# Substitutions in a minibinder against Group-specific protein

The binder covers a surface of Group-specific protein where loops and helices present aromatic and aliphatic side chains, interspersed with polar ones. All structures and binding effects described here are computed predictions, not measurements.

Target sequence: MKTPAYKYHISTVFPQWRCDHIIIKESEEKAKYHYYKQFIKQHFIEMPFEQFEKFITCKYLGIVDITALFGQEAPFRKMCHHRRIPFAKRGMRVEAQGRLGRIVGNCKNDLFVILDDNPYKFRFNPRWEIAYLNEDGTIIKDFRKGVYAQ

Starting binder sequence: MSKKSKKKLYKKLKKKAKAVLKLMKKGEHKDPNSKKGKAAIRLLFKYFSAQIKLAEELGIEFDVEEILNEVDNQ

The two are predicted to dock like this:
Amino acid sequence: MKTPAYKYHISTVFPQWRCDHIIIKESEEKAKYHYYKQFIKQHFIEMPFEQFEKFITCKYLGIVDITALFGQEAPFRKMCHHRRIPFAKRGMRVEAQGRLGRIVGNCKNDLFVILDDNPYKFRFNPRWEIAYLNEDGTIIKDFRKGVYAQ
Amino acid sequence: MSKKSKKKLYKKLKKKAKAVLKLMKKGEHKDPNSKKGKAAIRLLFKYFSAQIKLAEELGIEFDVEEILNEVDNQ
């Protein structure tokens, strides 16, 4: 099952603010709303989203099909066996060190994860400060014991 | 509030917003992470929010590009 994600470049219209963001979301509206929520929180601004949209630009940069970024299944399954995470799947939702993303493969005995707010692969320890999630956000397995523990 | 009074207030708020934008071109107000820069951003959006509300009541279009161009064409 494919879950396509779209890449957006979002910025304010104000040239003195160089807050260029690449946001990967299911729609332009979700990308804009994500940016909006961060902006009003950071700057303590009281403005409805529909008004705020007048001050941002959003450029569609293309489709990001995360299945095209997947590594090979066999080495991924071998890593999952060695690291005792048999429930893990490529494409699975995770919260790794406080950041939401999806598993795309492995690098040796670690996970490769694409984060929701960053288009790069990141290497994470599969059993340290990470939670494995269903699509609805409920927990399959939880290894968070430090600052990210719930 | 009359239509005439709303138009007058809209023009006043526009002047205030342009003044803040000019201030943000220089010094500590230019840095969006500084205390003065953050205060300027909050004030600017307060003026813009009021302008948008008045524009809706007056049936006119709020045009942020026009404001930016007027500030740049000093």

The binder has 74 residues and three helices. Its second helix runs across the target from Trp17 and His43, past Phe14, to Gln51 and Phe55. Its first helix meets target Phe14 and Trp17, and its third meets target Val13, Phe14 and Phe55. Each mutant is made from and compared with the baseline, the best design so far.

## F45E

The F45E mutant is likely to bind the target far less avidly than the baseline. Binder Phe45, in the second helix, sits among target Phe14, Phe39, Ile45, Met47, Phe52 and Phe55. Glutamate yields no reliable bound arrangement, probably because burying a charge in this hydrophobic pocket is costly. Phe45 stays.

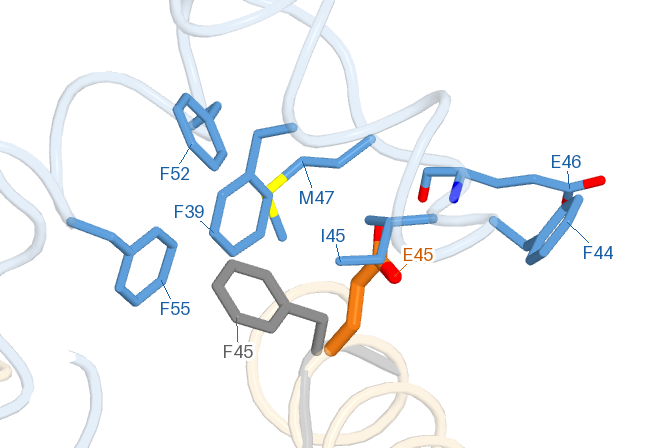
F45E laid onto the earlier pose, with the old side chain gray, the new one orange and target residues, including Phe39, Met47 and Phe52, blue. Throughout, dashed lines are the polar contacts of just the one model drawn; some don't hold up in repeat predictions, and the text doesn't count them.

## D31N and I41M

Were the binder to take on D31N and I41M, the predicted result would be improved binding. Loop position 31 has no steady target contact either way. In the second helix, Ile41 lies against target Trp17 and His43; flexible Met41 keeps only Trp17, while binder Arg42 gains target His43 and Ile45. Neither substitution can be credited alone, and both enter the baseline.

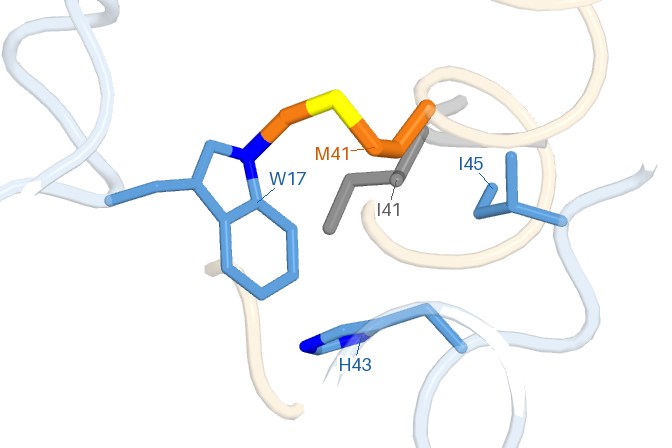
I41M with target Trp17, His43 and Ile45.

## I52S

With I52S, predicted binding suffers severely. Binder Ile52, further along the second helix, rests on target Gln51, Lys54 and Phe55. Small, polar serine presumably cannot cover this patch, and the mutant cannot be placed on the target with confidence. Ile52 is retained.

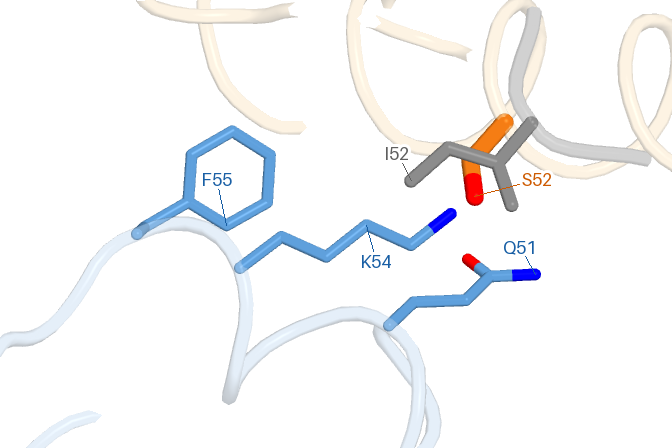
I52S with target Gln51, Lys54 and Phe55.

## G37I and F45A

Swap in G37I and F45A, and the design is expected to end up a much weaker binder. Binder Gly37 only grazes target Trp17, whereas Phe45 fills the hydrophobic pocket. No dependable complex emerges. Alanine may leave the pocket empty, or isoleucine may crowd the tryptophan, and both are dropped.

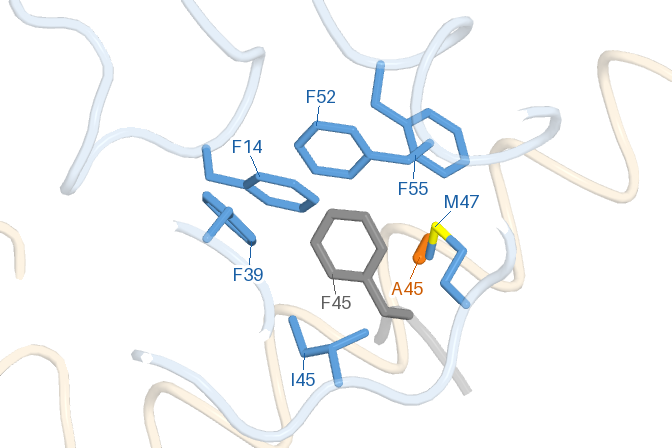
F45A with target Phe14, Phe39, Ile45, Met47, Phe52 and Phe55.

## K53D

From what the model says, K53D likely has little effect on binding. Lys53, in the binder's second helix, hardly reaches target Gln51, while aspartate hydrogen-bonds to it. Contact with target His43 also passes from binder Arg42 to Met41. The new bond may merely replace one to water, and Lys53 stays.

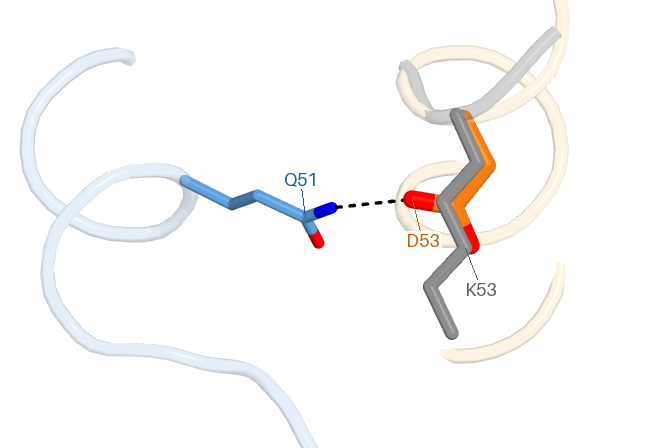
K53D with target Gln51.

## S49K

The S49K mutant is likely to bind about as well as the baseline. Ser49, in the binder's second helix, hydrogen-bonds to target Gln51. The longer lysine instead bonds to the backbone of target Glu46 and lies against Met47. The trade appears even, and the baseline is unchanged.

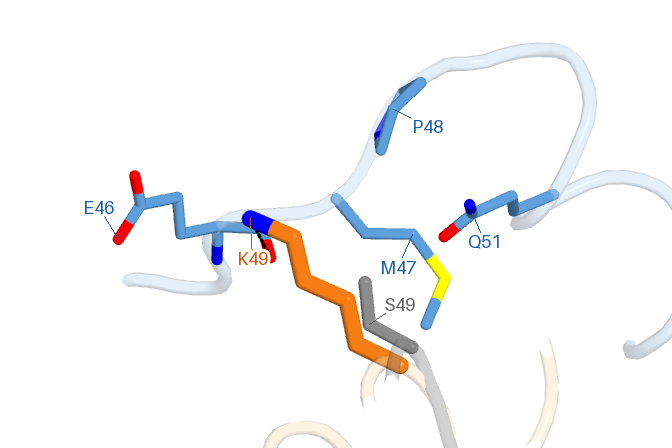
S49K with target Glu46, Met47, Pro48 and Gln51.

## K30R

Were the binder to take on K30R, essentially no change in binding would be expected. Lysine and arginine are both positively charged, and at this loop position either only brushes target Gln16. The substitution is not adopted.

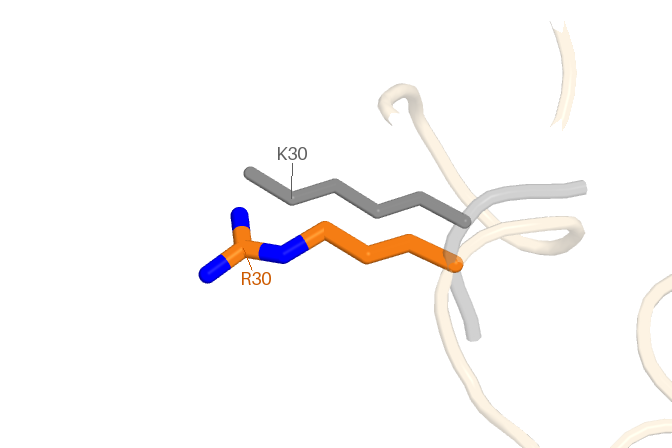
K30R, with no target residue close enough to be drawn.

## F45Q

In the case of F45Q, computed binding suffers greatly. Glutamine replaces the binder ring that lies among the target's phenylalanines, Ile45 and Met47, and the bound arrangement becomes uncertain. Because glutamine is neutral, charge alone seems not to explain the glutamate result: the pocket appears to need hydrophobic bulk. Phe45 remains.

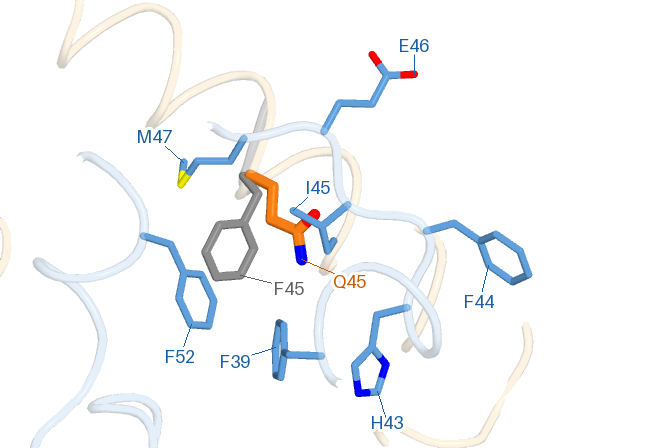
F45Q laid onto the earlier pose, with target residues including Phe39, Ile45, Met47 and Phe52.

## M24A

Swap in M24A and the design ends up a stronger predicted binder. In the baseline, Met24 of the first helix touches target Gln16; alanine touches both Gln16 and Trp17. Target Trp17 also gains packing from binder Ala40 and a hydrogen bond from the backbone of binder His29, while binder Met41 picks up target His43. The smaller side chain plausibly lets the binder close around the tryptophan. M24A joins the baseline.

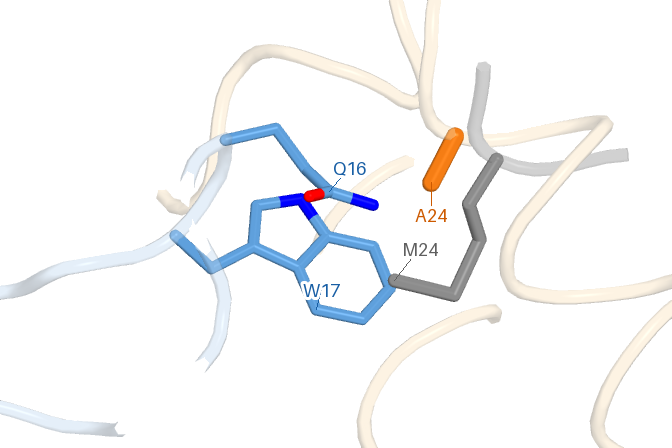
M24A with target Gln16 and Trp17.

## F45L and I52D

According to the model, F45L with I52D likely diminishes binding sharply. Binder Leu45 stays in the pocket but no longer reaches target Phe52. Binder Asp52 gains a hydrogen bond to target Gln51 and a salt bridge with Lys54, but gives up Phe55.

Elsewhere, binder Lys38 meets target His43 and the backbone of binder Ser49 bonds to target Gln51, while binder Leu21 and Leu68 lose target Phe14. The added polar bonds apparently cannot repay the lost hydrophobic packing, though each substitution's share is unknown. Neither is kept.

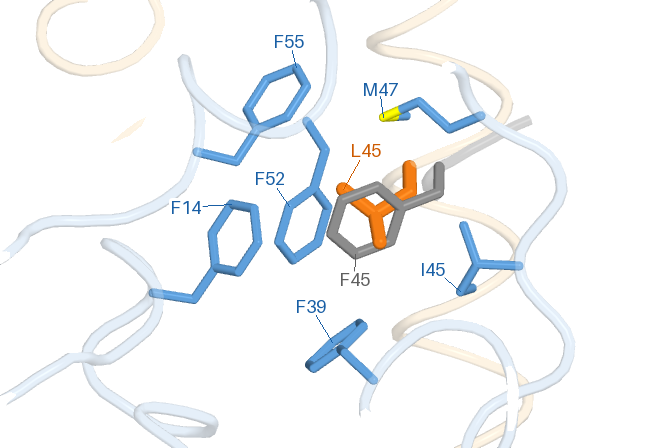
F45L with target Phe14, Phe39, Ile45, Met47, Phe52 and Phe55.

## M41R and R42Q

The mutant with M41R and R42Q is likely to bind far less avidly than the baseline. Binder Arg41 keeps target Trp17 and His43, hydrogen-bonding to the latter, but loses Phe39. Binder Gln42 keeps target Ile45 and exchanges packing on His43 and Phe44 for a bond to the His43 backbone. Binder His29 also loses its bond to Trp17. Poorer coverage of the aromatic rings may be responsible, and the pair is discarded.

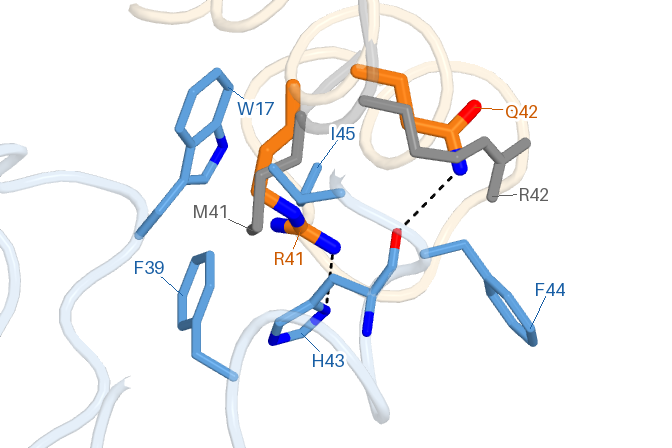
M41R and R42Q with target Trp17, Phe39, His43, Phe44 and Ile45.

## A24Q

Were the binder to take on A24Q, the expected result would be weaker binding. Glutamine still touches target Gln16 and Trp17 and adds a hydrogen bond to Gln16. However, Trp17 loses its bonds to the backbone of binder His29 and Lys30, and its packing with binder Ala40. Like methionine, glutamine seems too long for this spot. Ala24 stays.

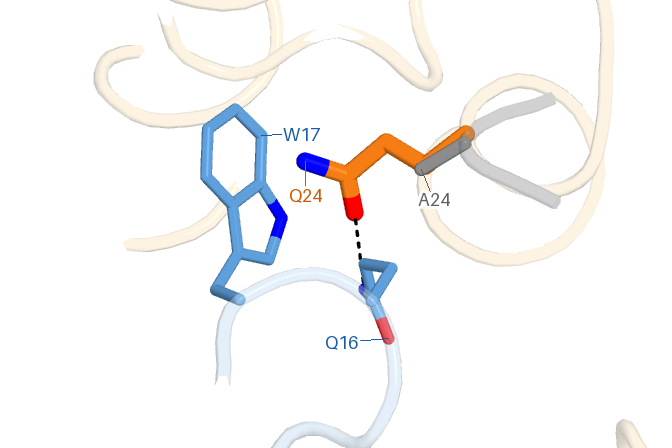
A24Q with target Gln16 and Trp17.

## S49K with Ala24 present

When S49K is made on the current baseline, predicted binding improves. The binder gives up the serine's hydrogen bond to target Gln51, and lysine only skims target Glu46, Met47, Pro48 and Gln51. These contacts do not explain the gain. The same substitution is neutral before M24A, so its effect appears to depend on context. S49K is carried forward.

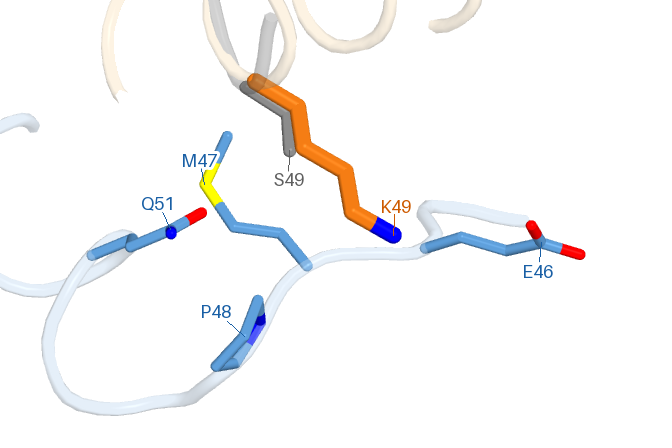
S49K with target Glu46, Met47, Pro48 and Gln51.

## F45Y

Swap in F45Y and the design is predicted to end up a weaker binder. Tyrosine meets the same target pocket residues as phenylalanine, but binder Val64 loses target Val13. The added hydroxyl may be costly to bury or may nudge the binder out of position. Phe45 is retained.

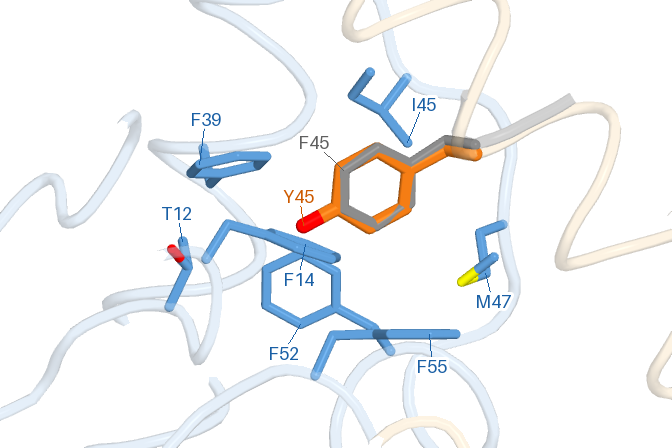
F45Y with target residues including Thr12, Phe14, Phe39 and Phe55.

## L44D

From what the model says, L44D likely diminishes binding greatly. Leu44, in the binder's second helix, spans target Phe14 and Trp17. With aspartate there is no trustworthy placement, probably because a short, charged side chain is a poor partner for these rings. Leu44 stays.

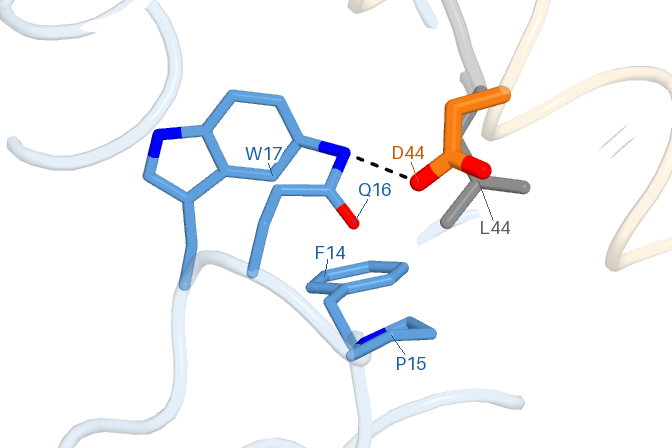
L44D with target Phe14, Pro15, Gln16 and Trp17.

## E56I and L68E

The mutant with E56I and L68E is likely to bind much less avidly than the baseline. Binder Glu56 has no lasting target contact, whereas Leu68, in the third helix, covers target Val13 and Phe14. The mutant gives no well-defined complex. A charge against that nonpolar patch is the likelier cause, although E56I may contribute. Both are dropped.

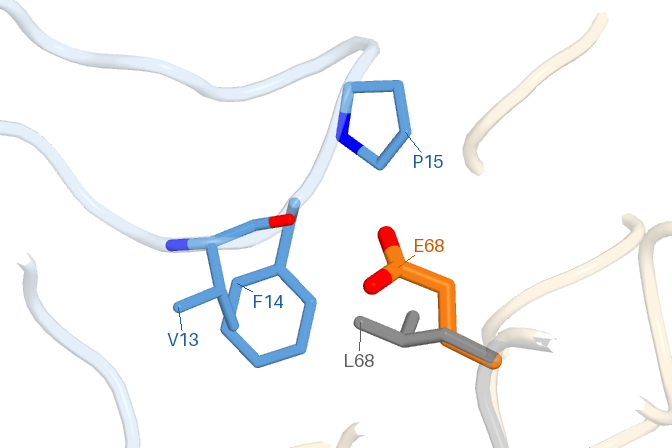
L68E laid onto the earlier pose, with target Val13, Phe14 and Pro15.

## K53D with Ala24 and Lys49 present

Were the binder to take on K53D now, modelled binding would stay about the same. Binder Lys53 has no steady target contact here. Aspartate again hydrogen-bonds to target Gln51, while binder Arg42 loses target Ile45. These changes may be minor or may cancel, and the substitution is not kept.

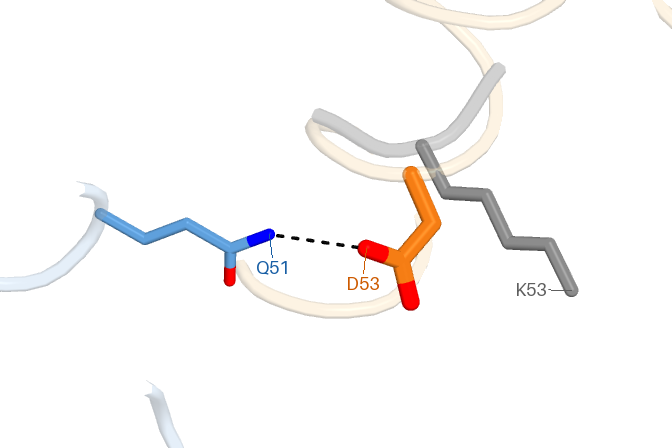
K53D with target Gln51.

## The final design

The best design carries M24A, D31N, I41M and S49K, and is predicted to bind far better than the starting binder, with a confidently modelled interface.

Final binder sequence: MSKKSKKKLYKKLKKKAKAVLKLAKKGEHKNPNSKKGKAAMRLLFKYFKAQIKLAEELGIEFDVEEILNEVDNQ

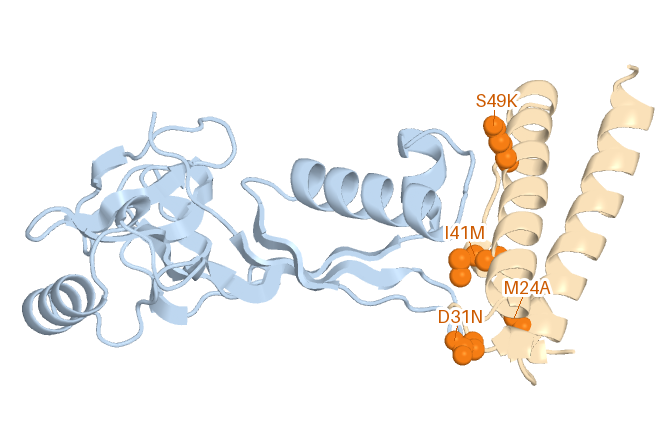
The whole final complex, with the target pale blue, the binder pale orange and the side chains that differ from the start as orange spheres.

## What this target wants from a binder

The predictions favor a hydrophobic face centered on binder Phe45, which fills the target's phenylalanine-rich pocket and outperforms even tyrosine. They also favor nonpolar side chains at binder Leu44, against target Phe14 and Trp17, and at binder Ile52, against target Phe55. The same probably holds for binder Leu68. Binder Leu21, Phe48, Phe62 and Val64 complete this face but are untested.

Around target Trp17, the predictions favor a small residue at binder position 24, which seems to let the backbone of binder His29 and Lys30 bond to the tryptophan. Binder Met41 and Arg42 cover the neighboring target rings, though their support comes only from paired substitutions. Lysine at binder position 49 helps only with Ala24 present, while K30R and K53D make little difference.

The changes to avoid are long side chains at binder position 24 and polar or charged ones on the hydrophobic face, even when they offer a new hydrogen bond or salt bridge.